# Reshaping a nanobody interface against an Actinomycetota protein

The starting design is a 120-residue nanobody that rests its CDR2, CDR3 and neighbouring framework against an unannotated Actinomycetota protein, possibly a single domain of it. All structures and binding changes described here are computed, not measured.

Target: MDDNGYLAITDRIKDMFIVGGFNAYPAEIENALLTHPSVAQVAVVGQPDDRLGEVGHAFVVLRTEQTVSEQELIEWSRQCMANYKVPRHVTFVDLLPLNASGKVLKYELRARTLG

Starting design: QVQLVESGGGMVQPGGSLRLSCAASGFTISSYSMSWVRRAPGKGPEWVSTIATIGGRTDYADSVKGRFTISRDNAKNTLYLQMNSLKPEDTALYYCAKEDYDGPDLFDYWGQGTQVTVSS

Predicted structure:
């Protein structure tokens, strides 16, 4: 793999988490969740889990005047992605935390899953 | 008793095709999400594809998108994986697996696997 391929792999690995031995890539899960008509923005992080090592936690900004419950979104996800990719937790937020460049601060989101 | 029996593996040249079958007994295959998982020599398990329950969708690993197609035949209670444009990297033992809908484990039943070997 050339230097460009190495850099792309490194960025994917930085966000990757492991669910029951399977590599979960947040961008894949985020792209799937963005197809839900109520979802405006989403960020996915891994969260510790006693049985699976990690599970996905989705932080979701809903479109204006839309409602969907955590359980409805999880059930919807089961119909469009493999079980290991389905977030086990969903938190609805008004906005995602961003740095000055507009990039989601996933370390802040991961900290919220711990407590 | 739940059983999953894979068949249809074999040796094939790069660019070839195979269709894997997974005969299910002891449960109705359309009531659960079903997956294909493969394990190459010396490597951990790699998810390949999932077909969701009735009204659901198919999902594929990036490495197989456009080449593999998961399907099922409810009358035969059988899951399939059509594998086209096979590459040496697809060489692995292929398992079908029943997803555990209630959640503590990812899969609750596995078959014994069927070997796929892609070499010139």
């Amino acid at each position: 793999m050339d230097d460009n391929g190495y850099l792309a792999i490194t960025d994917r690995i930085k966000d990757m988490f492991i669910v029951g031995g399977f590599n979960a890539y947040p961008a894949e899960i985020e792209n799937a969740l963005l197809t839900h008509p109520s979802v405006a923005q989403v960020a996915v992080v891994g969260q510790p889990d006693d049985r699976l090592g990690e599970v996905g936690h989705a932080f979701v900004v809903l479109r204006t005047e839309q409602t969907v419950s955590e359980q409805e979104l999880i059930e919807w996800s089961r119909q469009c992605m493999a079980n290991y990719k389905v977030p086990r937790h969903v938190t609805f937020v008004d906005l995602l935390p961003l740095n000055a460049s507009g990039k989601v601060l996933k370390y802040e989101l991961r900290a919220r899953t711990l407590g | 008793q739940v059983q999953l029996v894979e068949s249809g593996g074999g040796m094939v040249q790069p660019g070839g095709s195979l269709r894997l079958s997974c005969a299910a007994s002891g449960f109705t295959i359309s009531s659960y999400s079903m997956s294909w998982v493969r394990r190459a020599p010396g490597k951990g398990p790699e998810w390949v594809s999932t077909i969701a329950t009735i009204g659901g969708r198919t999902d594929y690993a990036d490495s197989v998108k456009g080449r593999f197609t998961i399907s099922r035949d409810n009358a035969k209670n059988t899951l399939y994986l059509q594998m086209n444009s096979l590459k040496p990297e697809d060489t692995a033992l292929y398992y079908c697996a029943k997803e555990d809908y209630d959640g503590p484990d990812l899969f609750d039943y596995w078959g014994q696997g069927t070997q796929v070997t892609v070499s010139s």

Numbering is sequential along each chain and follows no antibody scheme. Binder residues V37, P45, W47, L106 and F107 gather around target F22. CDR2 follows the target from Q79 to A82, with binder D59 forming a salt bridge to target K85, while CDR3 also meets target R51, R78 and N83. Each round mutates the working design, meaning the best so far, and mutations carry forward only when they improve on it.

## Round 1

The variant with E to I at position 99 and P to D at position 104 is predicted to associate far less readily than the starting design. Binder E99 and P104 originally hydrogen-bond to target N83 and R51, respectively. The variant cannot be placed reliably, and neither mutation can be singled out.

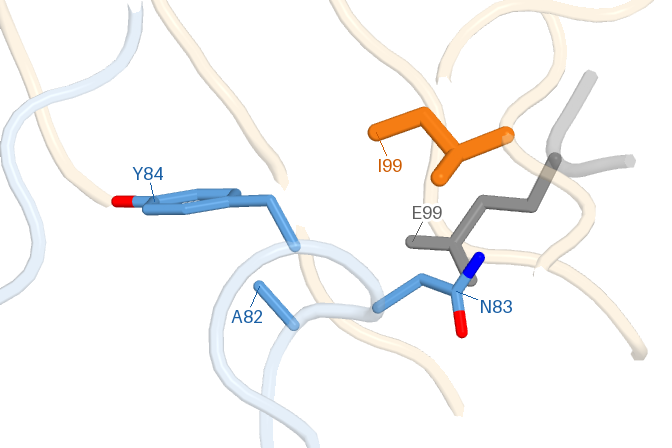
E to I at position 99 near target A82, N83 and Y84, with the old side chain gray, the new one orange and target residues blue. These views use one predicted model apiece and draw its polar contacts as dashes; some don't hold up in repeat predictions, and the text doesn't count them.

## Round 2

For D to N at position 59 and P to D at position 104, the prediction is worse binding. Binder D104 gains a salt bridge to target R51, but N59 trades contacts with target M81, A82 and K85 for a hydrogen bond to the C80 backbone. The new charge pair may not repay those losses.

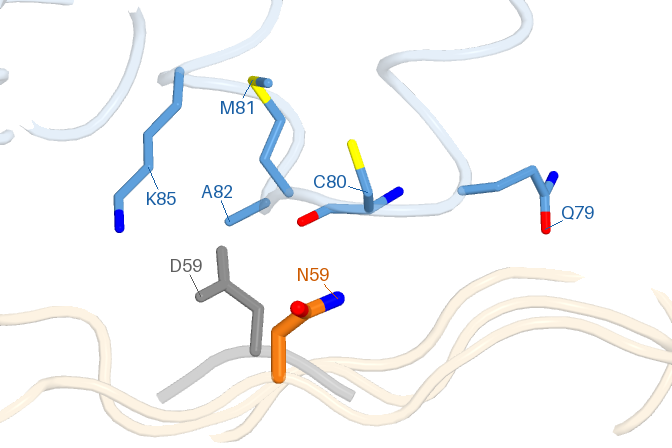
D to N at position 59, with target C80, A82 and K85.

## Round 3

After L to G at position 106, the binder is expected to hold the target far more loosely. The leucine lies against target V19, F22, L52, N83 and Y84. With glycine, no dependable arrangement emerges, probably because a largely hydrophobic pocket is left empty and the loop becomes more flexible.

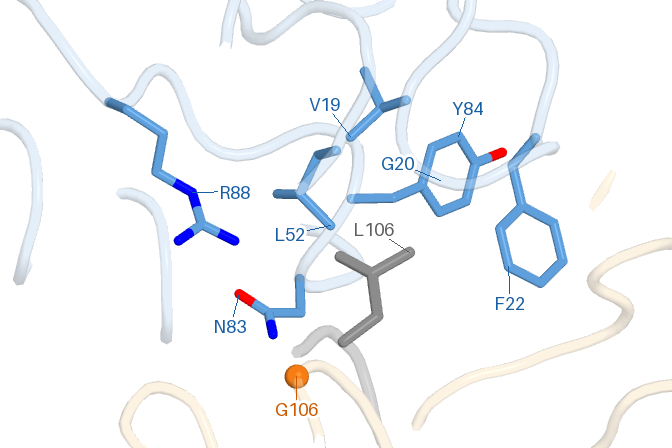
L to G at position 106, overlaid on the earlier pose beside target V19, F22 and Y84.

## Round 4

The variant with G to R at position 56 and F to L at position 107 binds far more weakly in the model. Binder G56 has no steady partner, whereas F107 touches target F22. Losing that aromatic pairing or crowding CDR2 could be responsible, but the variant's placement is too uncertain to tell.

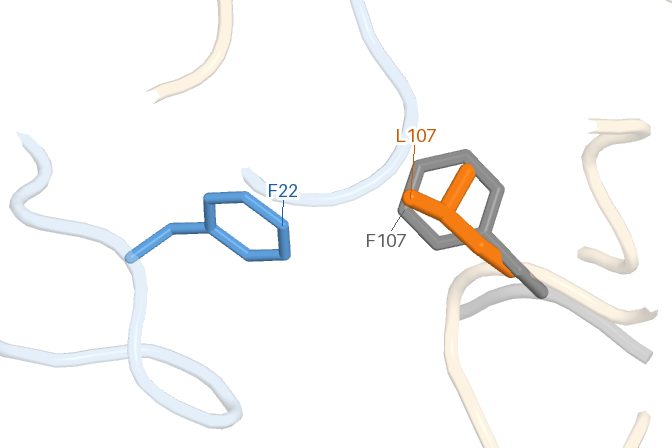
F to L at position 107, with target F22.

## Round 5

With L to I at position 106 and F to G at position 107, the binder is expected to bind far less avidly. Both original side chains help enclose target F22, and no convincing complex appears without them. Altered branching beside a missing ring plausibly spoils the fit.

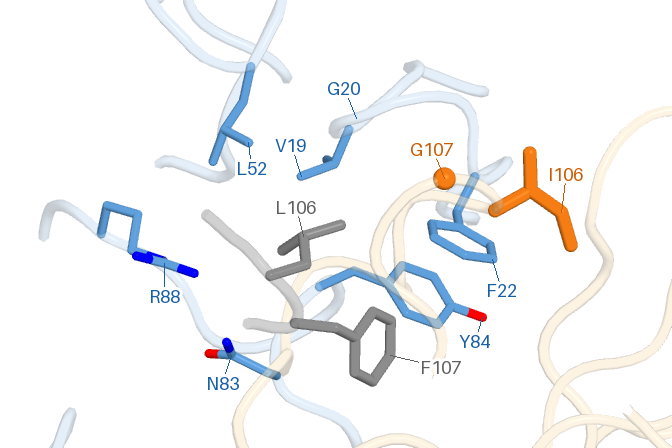
L to I at position 106 and F to G at position 107, overlaid on the earlier pose near target F22.

## Round 6

The variant with R to M at position 57 is predicted to associate more readily, and becomes the working design. Arginine touches target C80, while methionine reaches both Q79 and C80. A flexible, uncharged chain may settle more easily against this helix end in the present setting.

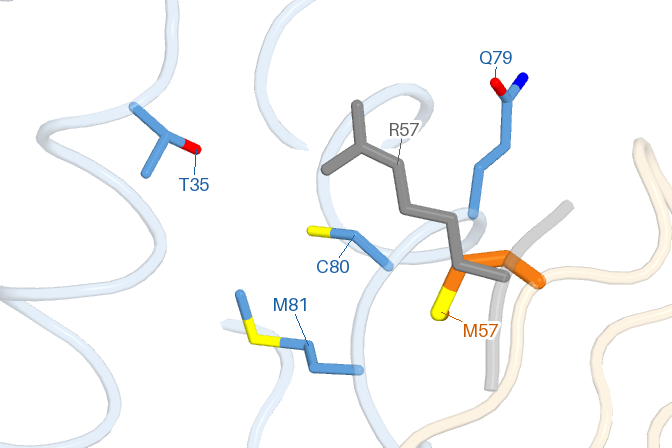
R to M at position 57, with target Q79 and C80.

## Round 7

For D to S at position 100 and Y to W at position 101, the computed verdict is better binding, and both are kept. Binder D100 only grazes target N83, whereas S100 hydrogen-bonds to it through the backbone. W101 retains the tyrosine's contacts with target R78, V86 and R88 and adds I74 and N83, although binder M57 slips off target C80. The larger ring probably covers this patch more fully, but either mutation could supply the gain.

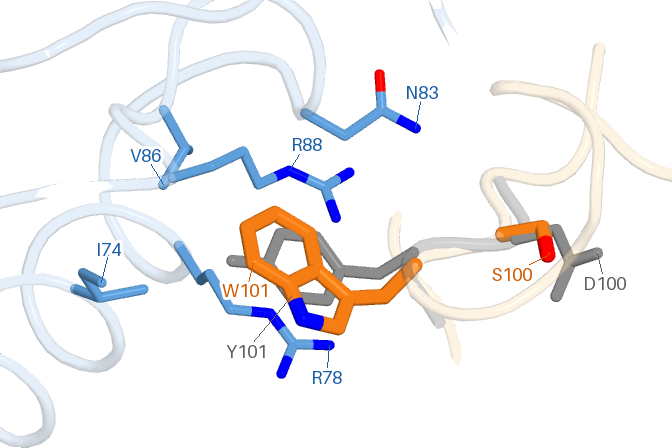
D to S at position 100 and Y to W at position 101, with target I74, R78, N83 and R88.

## Round 8

After I to V at position 54 and L to V at position 106, the predicted grip is far looser. In the working design, I54 leans on target Q79 and L106 fills the pocket beside target F22. The shorter valines may fall short of these surfaces, though no trustworthy structure confirms it.

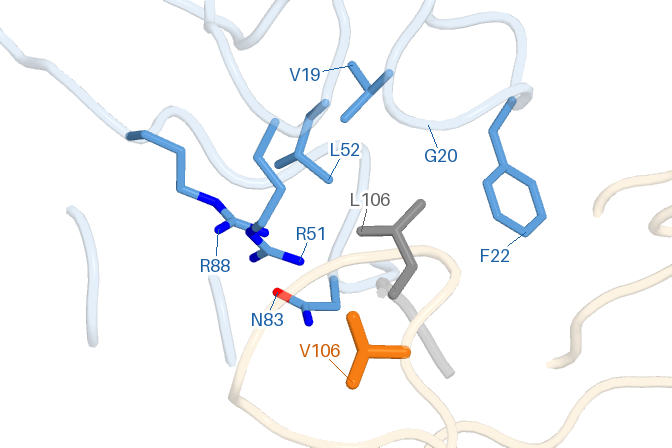
L to V at position 106, with target V19, F22 and L52.

## Round 9

The variant with F to M at position 107 binds about the same in the model, so phenylalanine stays. Methionine preserves the contact with target F22, while binder I54 loses target Q79. A sizeable nonpolar chain appears sufficient here, even without a ring.

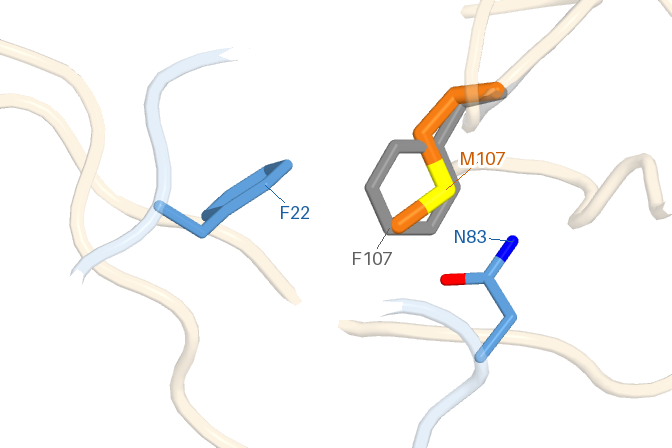
F to M at position 107, with target F22 and N83.

## Round 10

With A to L at position 52 and M to R at position 57, the binder is expected to bind more avidly, and both mutations carry forward. Binder A52 touches target Q79, whereas leucine reaches C80 and M81. M57 by now only brushes the target; the restored arginine lies against C80 and hydrogen-bonds to the Q79 backbone. Given round 6, the preferred residue at position 57 may depend on its neighbours, or the leucine may outweigh a cost.

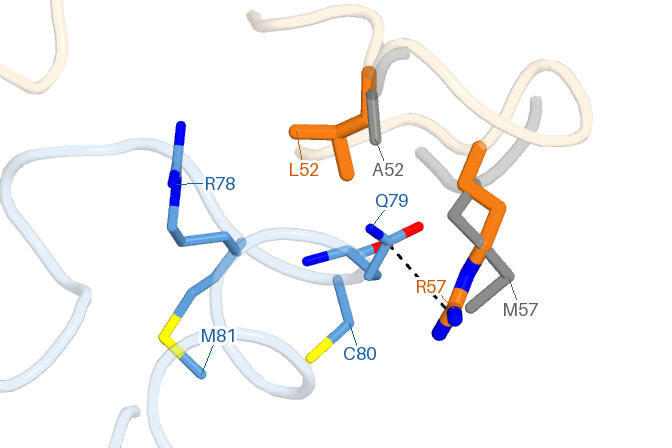
A to L at position 52 and M to R at position 57, with target Q79, C80 and M81.

## Round 11

The variant with D to E at position 59 and W to Y at position 101 is predicted to associate less readily. Binder E59 keeps the aspartate's partners. Y101 stays on target R78 and gains a hydrogen bond to E75, but gives up I74, V86 and R88. Reduced coverage may explain the decline, despite a new salt bridge between binder D105 and target R51.

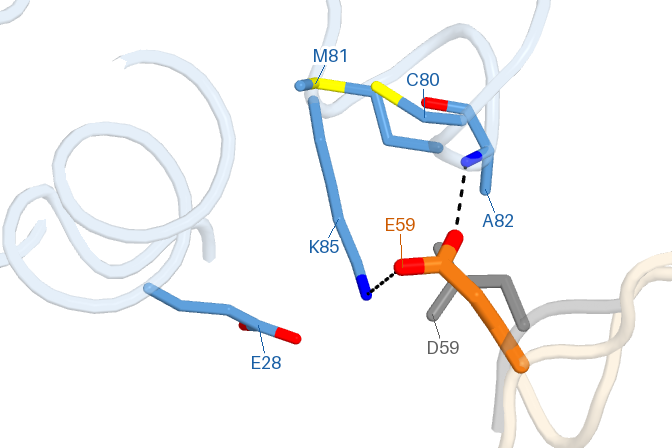
D to E at position 59, with target E28, A82 and K85.

## Round 12

For D to Y at position 59 and W to Q at position 101, the prediction is far worse binding. Binder Y59 touches target C80 but loses the K85 salt bridge, and binder Q101 finds no lasting partner. Binder L52 and R57 also shed contacts, suggesting that both loops are disturbed.

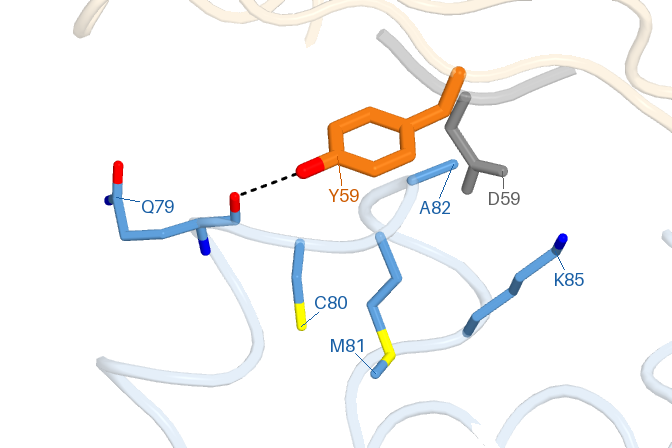
D to Y at position 59, with target C80 and K85.

## Round 13

After L to R at position 52 and E to H at position 99, the modelled hold is far looser. The original residues meet target C80 and M81, and N83, respectively, while the variant has no credible docking. A charge on the nonpolar patch or a disrupted hydrogen bond could contribute.

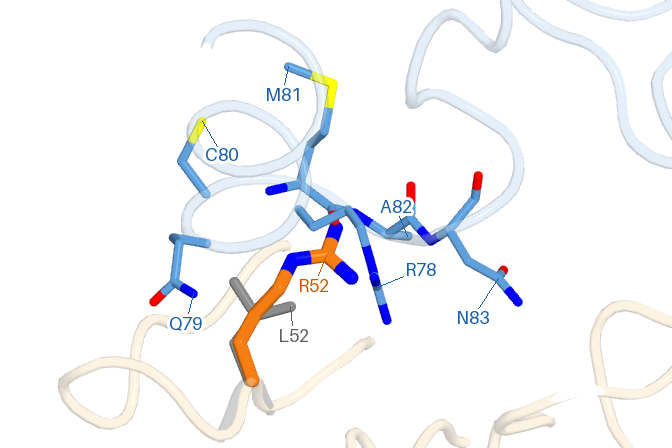
L to R at position 52, overlaid on the earlier pose near target C80 and M81.

## Round 14

All told, the variant with E to D at position 99 and L to G at position 106 is computed to bind far more weakly. Both positions lose their hydrogen bonds to target N83, and the glycine merely skims the pocket. Round 3 suggests that removing the leucine would suffice, leaving the aspartate's own effect unknown.

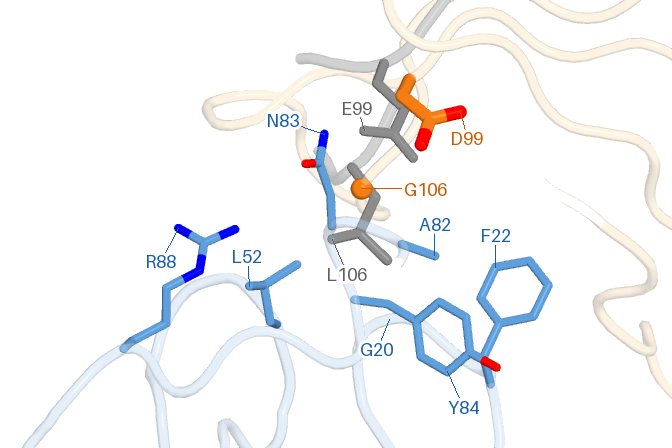
E to D at position 99 and L to G at position 106, with target F22, L52 and N83.

## Round 15

With L to V at position 52 and L to M at position 106, the binder is expected to bind less avidly. Binder V52 touches target Q79 instead of C80 and M81. Methionine keeps much of the pocket but misses target V19 and G20. Shape therefore seems to matter even among hydrophobic residues.

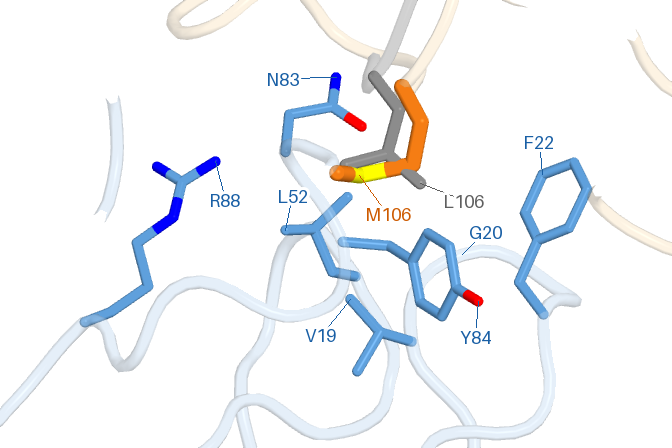
L to M at position 106, with target V19, G20 and F22.

## Round 16

The variant with R to E at position 57 and D to M at position 59 is predicted to associate far less readily. The hydrogen bonds to target Q79 and A82 vanish along with the K85 salt bridge, and binder L52 and W101 lose contacts too. Methionine's packing against target C80 and M81 apparently cannot compensate.

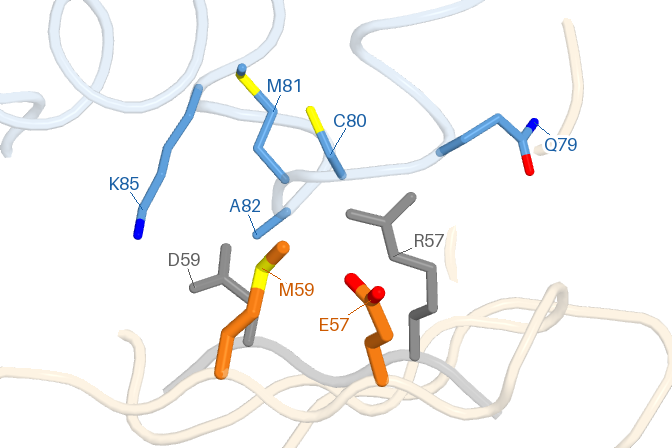
R to E at position 57 and D to M at position 59, with target Q79, M81 and K85.

## Round 17

For E to H at position 99 and W to E at position 101, the computed verdict is far worse binding. The mutations replace a hydrogen-bond partner of target N83 and the ring spanning target I74, R78, V86 and R88. Glutamate probably cannot cover that surface, although the variant's geometry remains unresolved.

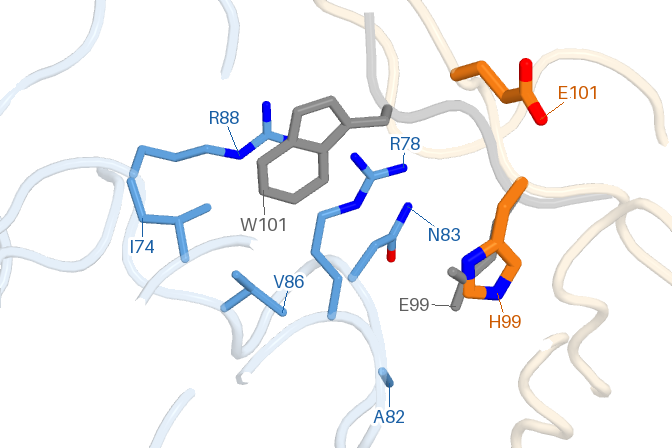
E to H at position 99 and W to E at position 101, overlaid on the earlier pose near target R78, N83 and R88.

## Round 18

After I to T at position 54 and E to Q at position 99, the binder is predicted to hold on far more loosely. Binder T54 scarcely reaches target Q79 and binder D59 leaves target M81, yet Q99 keeps the glutamate's hydrogen bond to target N83. These modest contact changes do not explain so large a decline.

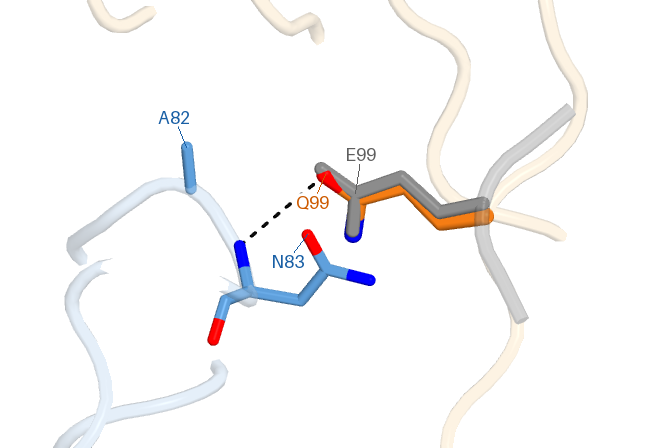
E to Q at position 99, with target A82 and N83.

## Round 19

The variant with E to H at position 99 and P to Y at position 104 binds far more weakly in the model and has no reliable orientation. Binder P104 only grazes target R51 and L52, so its role may be to shape the loop. Losing the glutamate's bond to target N83 is another plausible cause.

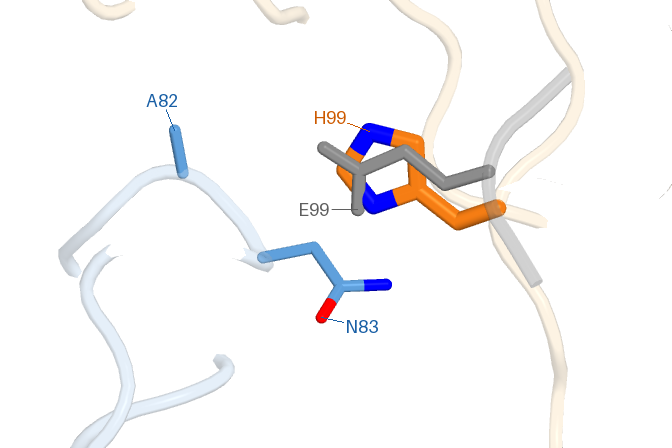
E to H at position 99, with target A82 and N83.

## The final design and what the target favors

The best design comes from round 10 and is predicted to bind far better than the start, through a confidently modelled interface. It carries A to L at position 52, D to S at position 100 and Y to W at position 101, with position 57 back to arginine.

Final design: QVQLVESGGGMVQPGGSLRLSCAASGFTISSYSMSWVRRAPGKGPEWVSTILTIGGRTDYADSVKGRFTISRDNAKNTLYLQMNSLKPEDTALYYCAKESWDGPDLFDYWGQGTQVTVSS

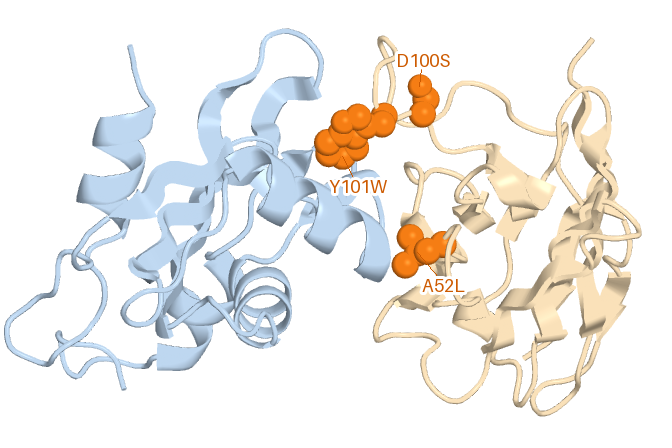
The final complex, with the target pale blue, the binder pale orange and side chains that differ from the start as orange spheres.

The predictions favor a hydrophobic enclosure around target F22, built from binder V37, P45 and W47, leucine at position 106, and phenylalanine or methionine at 107. Nearby, they favor E99 and S100 hydrogen-bonding to target N83, and a broad tryptophan ring at 101 across target I74, R78, V86 and R88. In CDR2, the preferred combination sets nonpolar L52 and I54 against target Q79 to M81, with D59 paired to target K85. Position 57 accommodates methionine or arginine.

The predictions disfavor glycine at position 106 most clearly. Every other variant that replaces binder L106, D59, E99 or W101 also fares worse, even with conservative substitutions. Those mutations come in pairs, so individual blame is uncertain, but the modelled pattern favors keeping the two acidic residues and avoiding smaller or charged side chains at the hydrophobic contacts.